# A minibinder for a cyanobacterial low-complexity protein

The target is a low-complexity protein from Cyanobacteriota, and the sequence used here may be just one domain of it.

Target sequence: MTVDEFLAAYQAGKRDFQGIVLESANLFDCDIRNCDLSGAQAQGAYLPYAKLSRVRLIQATLTGANLGNAFLQAADLSNAELQGAVMSYTNLRGAILAGAKLYQANLYRADLTGADLTRADLRQVNLSRAILTKAQLTNADLRGANLFRAQAVDLSEAICDRTTIDPNGYPMEN

Starting binder, 80 residues: MKDYKFKKITAEEVLQLALSWLAENGITDEDSVEKVVYFVENEPDIEKLLKLVVKIMEEIAEEHGVPEEEIEKFIESLEE

Predicted starting complex, target first:
């Protein structure tokens, strides 16, 4: 299915796009809110400013995708593959990222207020200046992560070590 | 979405035009300036950058209550 066919189907009211192939697709500023994109193959997709609120992306492959400035409020990204994804300035309020694979993702200034990051792989992520108010980080792996100037982060149940940079810019103890 | 016909322009020129427009409209807050600089520095594809900067500047204009006619002037400064 081409991008134009996908967007036309959405405009005609289709919402079930499970397993769709959108590799390297240009979806800049698109509106596909409320879609089920679970299992989508969207490696390298270009999604800045995309309206993706309440989208299901469960187990989707978004490796290297660009989601900068995207709107992912209440989206379900459980177990999604987001390794190396660009998610700077992304709105992830209330998003579910439980078990998501975010190794080396860029979450600079992302809004993760109320997000569920339980068991997420956040190794080597850039979370500098991210908003983590009420984010759930139980068993999330933050080894190598940069949290410099991150706001309202609670690391008490996360996996950290001396490679983790805390909100004050210092290596974590232990 | 409108298809723009952008003139031949460098990332540095895009940055200068965007920052001048912010200053002319009294927009001096660090968050707005930093966002523009960040994306100009981190989007190497000039055609993608131009579309992205238009969206960023529209967002900033809306946040600061700048009239639509003023943002249209910024967009025109990027067009052929």
């Amino acid at each position: 299915m081409t991008v134009d066919e996908f967007l036309a189907a959405y405009q005609a009211g289709k919402r079930d796009f499970q397993g769709i192939v959108l590799e390297s697709a240009n979806l800049f500023d698109c509106d596909i809110r409320n879609c089920d994109l679970s299992g989508a193959q969207a490696q390298g997709a270009y999604l800045p400013y995309a309206k993706l609120s309440r989208v299901r992306l469960i187990q989707a492959t978004l490796t290297g995708a660009n989601l900068g400035n995207a709107f992912l409020q209440a989206a379900d990204l459980s177990n999604a593959e987001l390794q190396g994804a660009v998610m700077s300035y992304t709105n992830l309020r209330g998003a579910i990222l439980a078990g998501a694979k975010l190794y080396q993702a860029n979450l600079y200034r992302a809004d993760l207020t109320g997000a569920d990051l339980t068991r997420a792989d956040l190794r080597q992520v850039n979370l500098s200046r991210a908003i983590l108010t009420k984010a759930q980080l139980t068993n999330a792996d933050l080894r190598g992560a940069n949290l410099f100037r991150a706001q309202a982060v609670d690391l008490s149940e996360a996996i950290c070590d001396r490679t983790t940079i805390d909100p004050n810019g210092y290596p974590m103890e232990n | 979405m409108k298809d723009y016909k952008f003139k031949k322009i460098t990332a540095e020129e895009v940055l200068q035009l965007a920052l001048s427009w912010l200053a002319e409209n009294g927009i001096t807050d660090e968050d707005s300036v930093e966002k523009v600089v960040y994306f100009v520095e981190n989007e190497p594809d000039i055609e993608k950058l131009l579309k992205l900067v238009v969206k960023i500047m529209e967002e900033i204009a809306e946040e600061h209550g700048v009239p639509e006619e003023e943002i249209e002037k910024f967009i025109e400064s990027l067009e052929e």

The site is built from loops of the target. It presents aromatic side chains (Phe28, Tyr46, Tyr49, Tyr89 and Tyr108), along with Pro48, the polar Asn69, Ser88 and Asn106, the acidic Asp29, and the basic Arg109 and Arg129. Helix 2 of the binder faces the region from target Asn69 to Arg129, while helix 3 lies over Phe28, Asp29, Tyr46 and Tyr49.

All structures and binding effects described here are inferred by computation, and none has been measured. Substitutions always refer to the binder. Each variant is made from the best design so far, called the reference, and compared with it.

## Contacts with target Tyr49 and the arginines

The Glu59Gln variant is predicted to bind about as well as the starting design, which remains the reference. Binder Glu59, on helix 3, hydrogen-bonds to target Tyr49 and rests against it, and glutamine does the same. The amide has similar reach and can also pair with a tyrosine hydroxyl, so the negative charge appears dispensable.

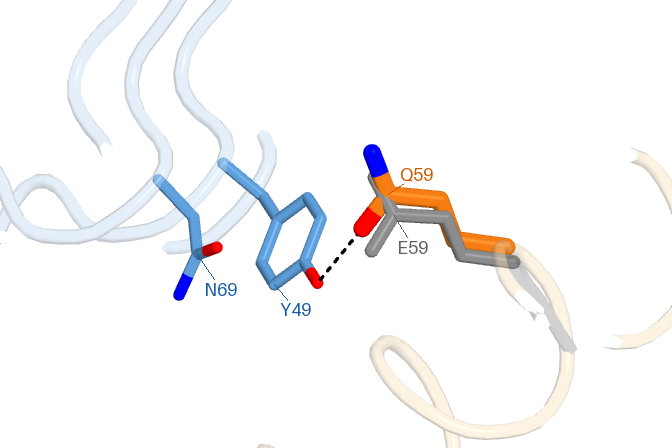
Glu59Gln near target Tyr49 and Asn69, with the old side chain in gray, the new one in orange and target residues in blue. In every panel, a dashed line is a polar contact in that particular model; the text follows the consensus of the predictions, so the two can differ.

In silico, Asp31Glu+Glu34Lys should lower affinity sharply. On helix 2 of the reference, Asp31 forms a salt bridge with target Arg109, and Glu34 bridges to both Arg109 and Arg129. The variant cannot be placed on the target with confidence, so its contacts are unknown. Repulsion between the new lysine and the arginines is a plausible cause, although this variant does not separate the two substitutions.

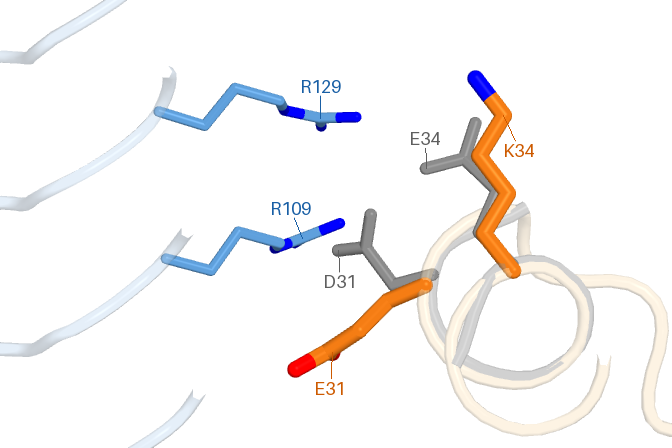
Asp31Glu+Glu34Lys laid onto the earlier design's pose, beside target Arg109 and Arg129.

In simulations of the complex, the Leu52Phe variant is predicted to bind far less favorably than the reference. Binder Leu52, on helix 3, sits against target Tyr49. Phenylalanine keeps that contact and also reaches Pro48, but binder Glu59 no longer lies against Tyr49. The larger, more rigid side chain may fit poorly between the helix and the target, despite touching more of the site.

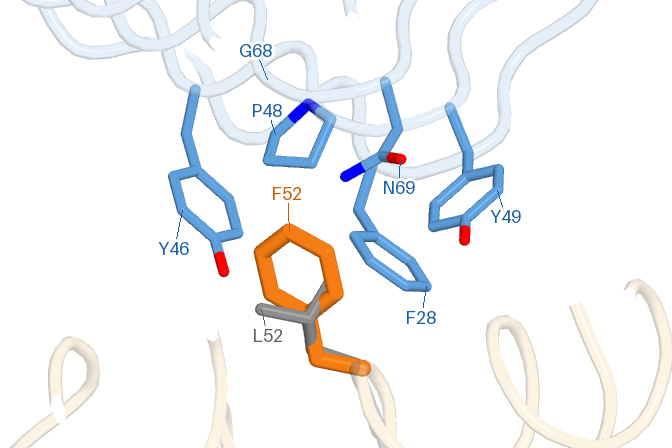
Leu52Phe among target Phe28, Tyr46, Pro48, Tyr49 and Asn69.

## Helix 2 and its flanking contacts

The Phe39His+Lys48Arg variant is predicted to bind the target better, and it becomes the reference. On helix 2, Phe39 lies against target Asn69 and Tyr89. Histidine keeps a ring on Tyr89 and forms a hydrogen bond to Asn69, which phenylalanine's side chain cannot do. On helix 3, arginine rests on target Tyr46 as lysine did, and its flat guanidinium group is generally a good partner for an aromatic ring.

Either substitution, or both, could account for the gain. Binder Glu59 also stops packing against Tyr49 here, so that loss is unlikely to be the whole explanation for Leu52Phe.

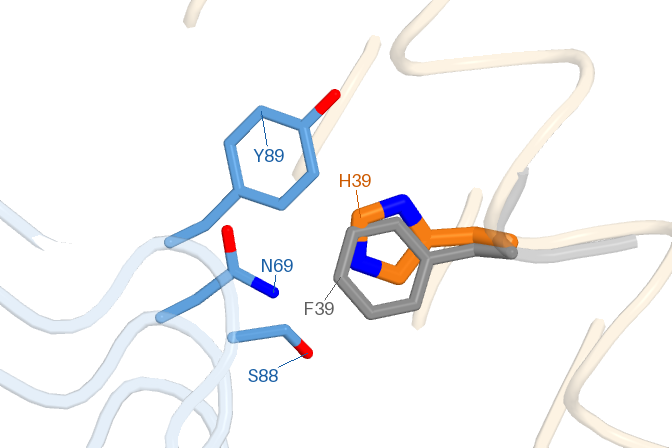
Phe39His beside target Asn69, Ser88 and Tyr89.

In silico, Tyr38Asn should lower affinity. Binder Tyr38, on helix 2, nestles against target Ser88, Tyr89 and Tyr108 and hydrogen-bonds to Asn106. Asparagine gives all of this up for a hydrogen bond to Tyr89. A short polar side chain apparently cannot replace the ring's broad surface and long reach.

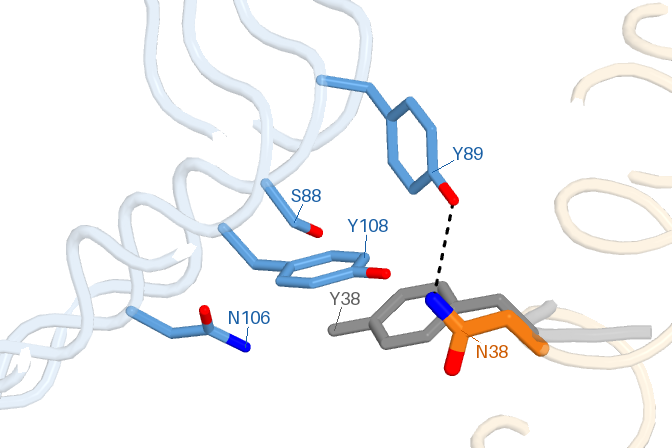
Tyr38Asn among target Ser88, Tyr89, Asn106 and Tyr108.

In simulations, the Glu41Gln variant is predicted to bind more favorably than the reference, and it takes the reference's place. Neither glutamate nor glutamine at this helix 2 position touches the target consistently, so the contacts do not explain the gain. Later variants carry Gln41 together with His39 and Arg48.

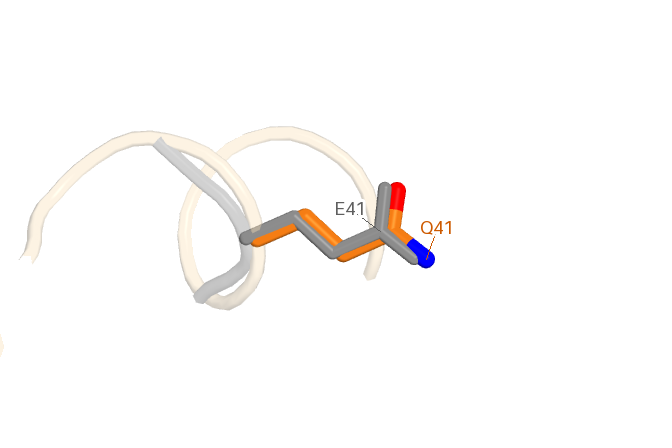
Glu41Gln, with no target residue close enough to be drawn.

The Asp31Glu variant is expected to bind about as well as the reference, and it is not carried forward. The longer glutamate only grazes target Arg109, where aspartate formed a salt bridge. That bridge therefore seems to contribute little, at least while the position stays acidic. The result also points to Glu34Lys as the likelier cause of the earlier pair's large drop.

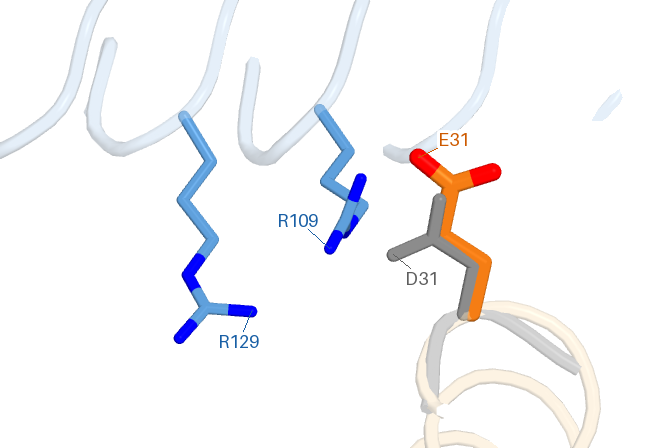
Asp31Glu beside target Arg109 and Arg129.

In silico, Tyr38Ile+Lys51Leu should weaken binding. Isoleucine at position 38 still meets target Tyr108 but loses Ser88, Tyr89 and the hydrogen bond to Asn106, while binder Glu34 gains packing against Tyr108. On helix 3, leucine lies on target Phe28 as Lys51 did. Given the Tyr38Asn result, losing the tyrosine is the likelier cause, though a cost from Lys51Leu cannot be excluded.

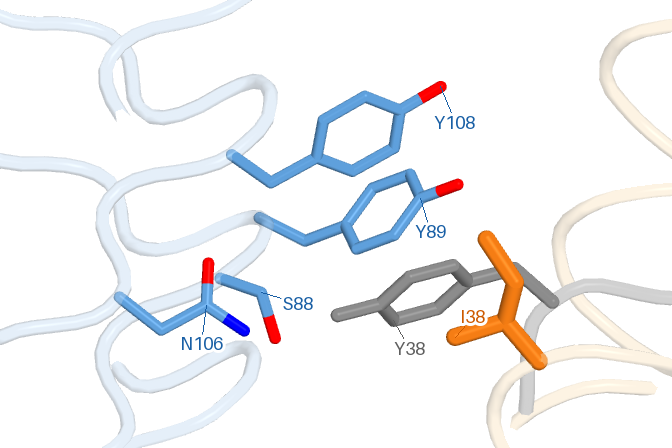
Tyr38Ile among target Ser88, Tyr89, Asn106 and Tyr108.

In the modelled complex, the Met1Ser+Glu34Arg variant binds far less favorably than the reference. Binder Met1, in the N-terminal loop, lies against target Phe28 and Asp29, whereas the small serine makes no lasting contact. Glu34 in the current reference hydrogen-bonds to target Tyr108 as well as bridging to Arg109 and Arg129. Arginine loses these interactions and brings a positive charge close to both target arginines. Repulsion would fit the Glu34Lys pair too, but the lost methionine contact may add to the cost.

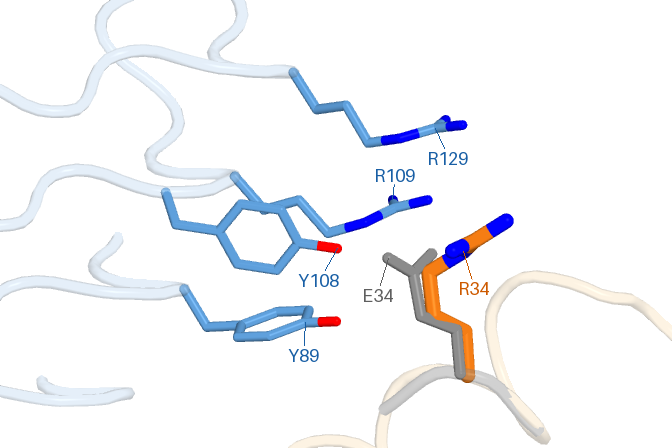
Glu34Arg facing target Tyr89, Tyr108, Arg109 and Arg129.

The Glu34Thr+Glu59Asp variant is predicted to bind the target worse. Threonine at position 34 is short and neutral, and it merely brushes target Tyr89, Tyr108 and Arg109, with the salt bridges and hydrogen bond gone. Aspartate at position 59 keeps the hydrogen bond to target Tyr49 and also lies against it, and binder Tyr38 gains a hydrogen bond to target Ser88. The cost probably comes from position 34, which suggests that the acid contributes more than just avoiding repulsion.

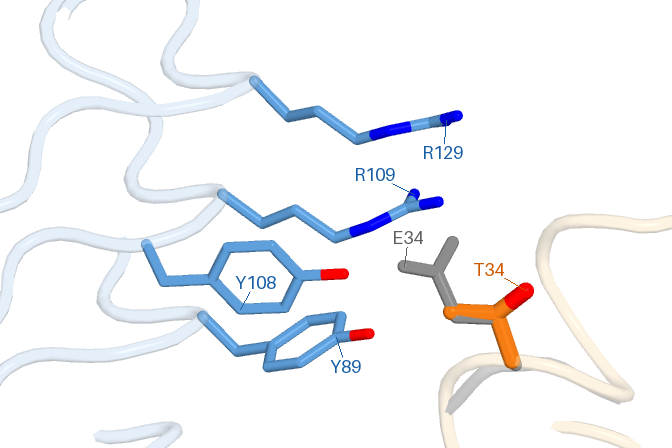
Glu34Thr facing target Tyr89, Tyr108, Arg109 and Arg129.

## Binder position 52 over target Tyr49

In silico, Leu52Ala should greatly reduce affinity. Where leucine sits firmly on target Tyr49, alanine makes only glancing contact with Tyr49 and Phe28. Binder Glu59 also loses its hydrogen bond to Tyr49. Since both a larger and a smaller nonpolar residue fare badly, the position appears to need a close match in size and shape.

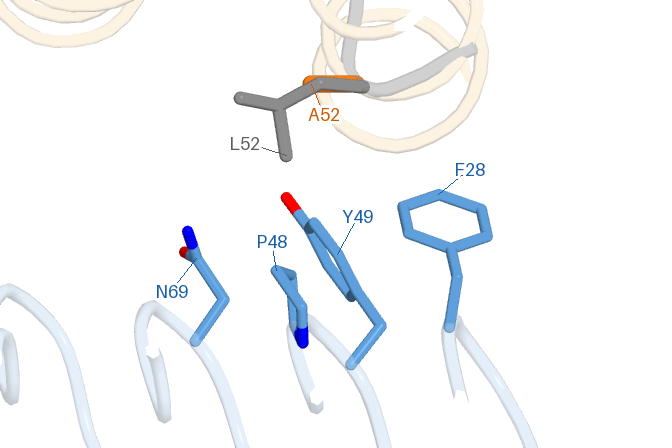
Leu52Ala near target Phe28, Pro48, Tyr49 and Asn69.

In simulations, the Glu34Val+Leu52Asn variant is expected to bind much less favorably than the reference. Valine at position 34 cannot form the glutamate's salt bridges or hydrogen bond, and it hardly reaches target Tyr89, Tyr108 and Arg109. Asparagine at position 52 only skims target Phe28, Tyr46, Pro48 and Tyr49. It resembles leucine in shape but is polar, which may make it a poor fit for this largely nonpolar patch. Both substitutions remove contacts, so their shares of the loss are unknown.

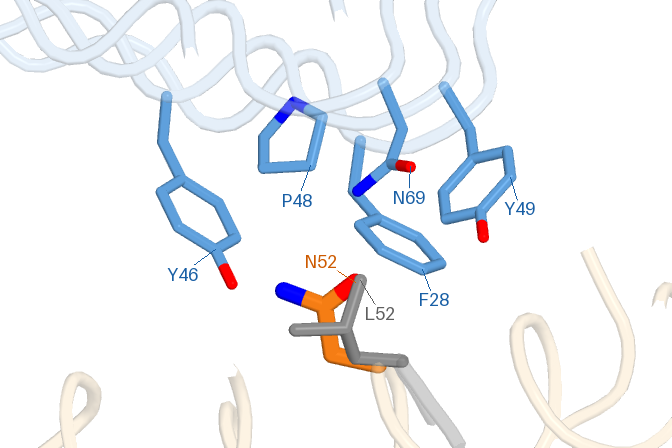
Leu52Asn among target Phe28, Tyr46, Pro48, Tyr49 and Asn69.

The Tyr38Val+Leu52Glu variant is predicted to bind far worse. It removes the binder's ring from the pocket of target Ser88, Tyr89, Asn106 and Tyr108, and puts a charge where leucine covered target Tyr49. No reliable binding arrangement emerges, so the new contacts cannot be described. Disturbing both helices at once may leave too little to hold the binder in place.

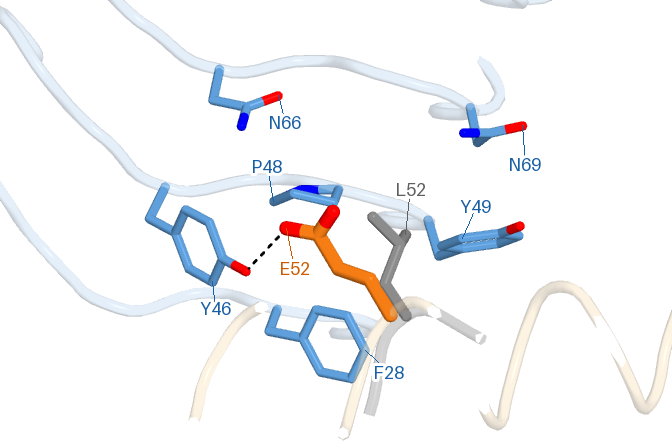
Leu52Glu with target Phe28, Tyr46, Pro48, Tyr49, Asn66 and Asn69.

## Both helices against the target's aromatic rings

In silico, Lys35Met+Tyr38Phe should lower affinity substantially. Binder Lys35, on helix 2, lies along target Tyr89 and hydrogen-bonds to Asn69, and methionine keeps only the Tyr89 contact. Phenylalanine at position 38 stays against target Ser88 and Tyr89 but loses Tyr108 and, lacking a hydroxyl, the hydrogen bond to Asn106. The polar tips of these side chains may help position the helix, although the pair does not show which matters more.

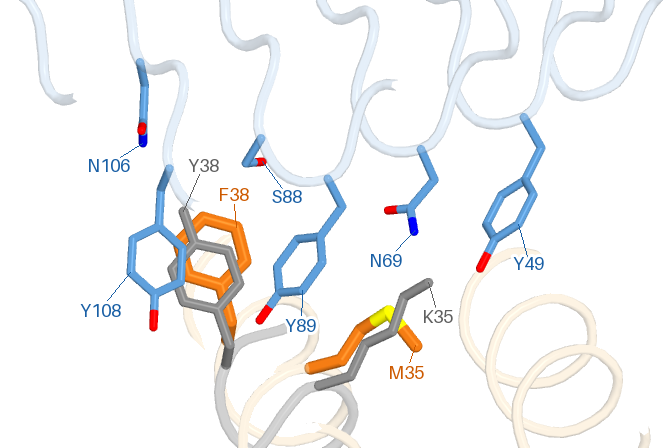
Lys35Met+Tyr38Phe with target Tyr49, Asn69, Ser88, Tyr89, Asn106 and Tyr108.

In simulations, Leu52Phe, now made alongside His39, Gln41 and Arg48, is predicted to bind far less favorably than the reference. Phenylalanine again touches target Pro48 in addition to Tyr49, and this time no contact is lost elsewhere. The contacts alone do not explain the drop, but the same result in both backgrounds supports a poor fit for the ring.

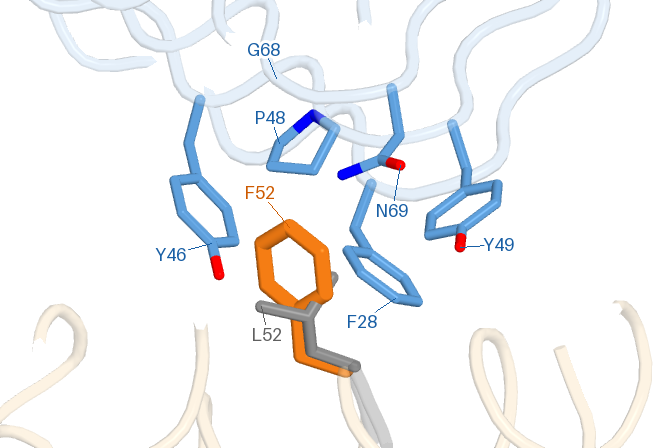
Leu52Phe among target Phe28, Tyr46, Pro48, Tyr49 and Asn69.

The Lys51Leu+Ile56Ala variant is expected to bind the target worse. Leucine at position 51 keeps the contact with target Phe28, while alanine at position 56, also on helix 3, scarcely reaches the target Tyr49 ring that isoleucine lay against.

Contacts on helix 2 shift as well. Binder Lys35 and His39 lose their hydrogen bonds to target Asn69, and His39 leaves Tyr89 and hydrogen-bonds to Tyr49. Binder Glu34 gains packing on target Arg109, and Tyr38 a hydrogen bond to Ser88. Reduced bulk at position 56 could let the interface rearrange, but Lys51Leu is not tested alone and may contribute.

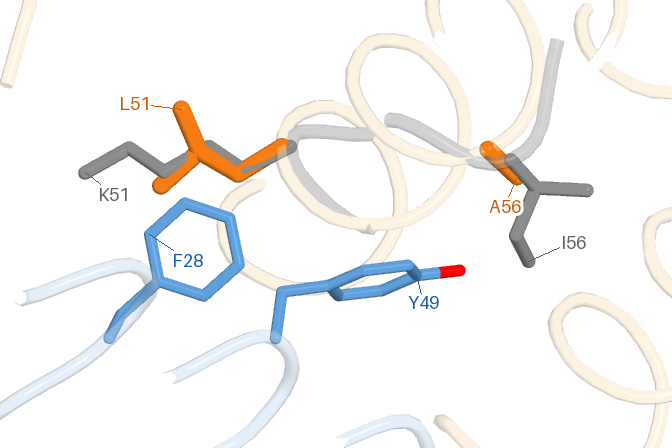
Lys51Leu+Ile56Ala beside target Phe28 and Tyr49.

In silico, Arg48Val should cause a large drop in affinity. Binder Arg48 extends across target Tyr46, whereas the short, branched valine makes only marginal contact. Lysine also reaches this ring, so length, positive charge or both seem to matter here.

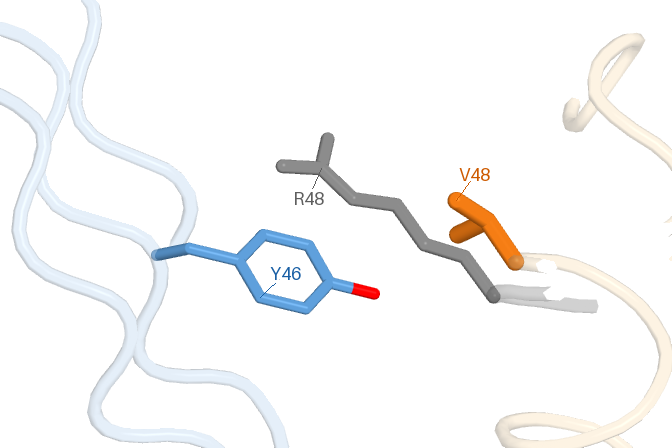
Arg48Val beside target Tyr46.

## The resulting complex

The best design overall is Phe39His+Glu41Gln+Lys48Arg. It is predicted to bind far better than the starting design, and its interface is modelled with confidence.

Final binder: MKDYKFKKITAEEVLQLALSWLAENGITDEDSVEKVVYHVQNEPDIERLLKLVVKIMEEIAEEHGVPEEEIEKFIESLEE

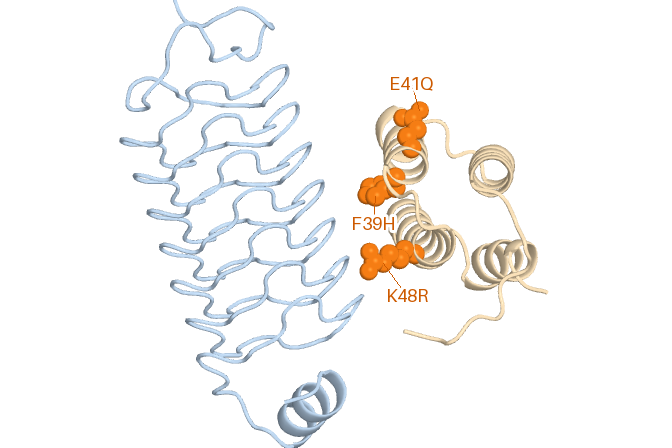
The whole final complex, with the target in pale blue, the binder in pale orange and the side chains that differ from the start as orange spheres.

## What the target wants from a binder

On helix 3, the predictions favor leucine at position 52 against target Tyr49, and a long, basic side chain at position 48 across Tyr46. Ile56 probably helps cover Tyr49, and position 59 accepts glutamate or glutamine as a hydrogen-bond partner for it. Binder Met1, Lys51 and Lys55 meet target Phe28, and Lys55 forms a salt bridge with Asp29, but their individual contributions are untested.

On helix 2, the predictions favor tyrosine at position 38, with its ring among target Ser88, Tyr89 and Tyr108 and a hydrogen bond to Asn106. They also favor Glu34 opposite Arg109 and Arg129, although its replacements all come paired with other changes. At positions 35 and 39, lysine and histidine suit the site by both lying on Tyr89 and hydrogen-bonding to Asn69. Position 31 tolerates either acid, and Gln41 is preferred for reasons the contacts do not reveal.

The predictions argue against enlarging or shrinking Leu52, shortening the side chain at position 48 and replacing Tyr38. Less directly, they also disfavor a polar residue at position 52, a basic or short neutral one at position 34, and stripping polar groups from the contacts with the target's asparagines.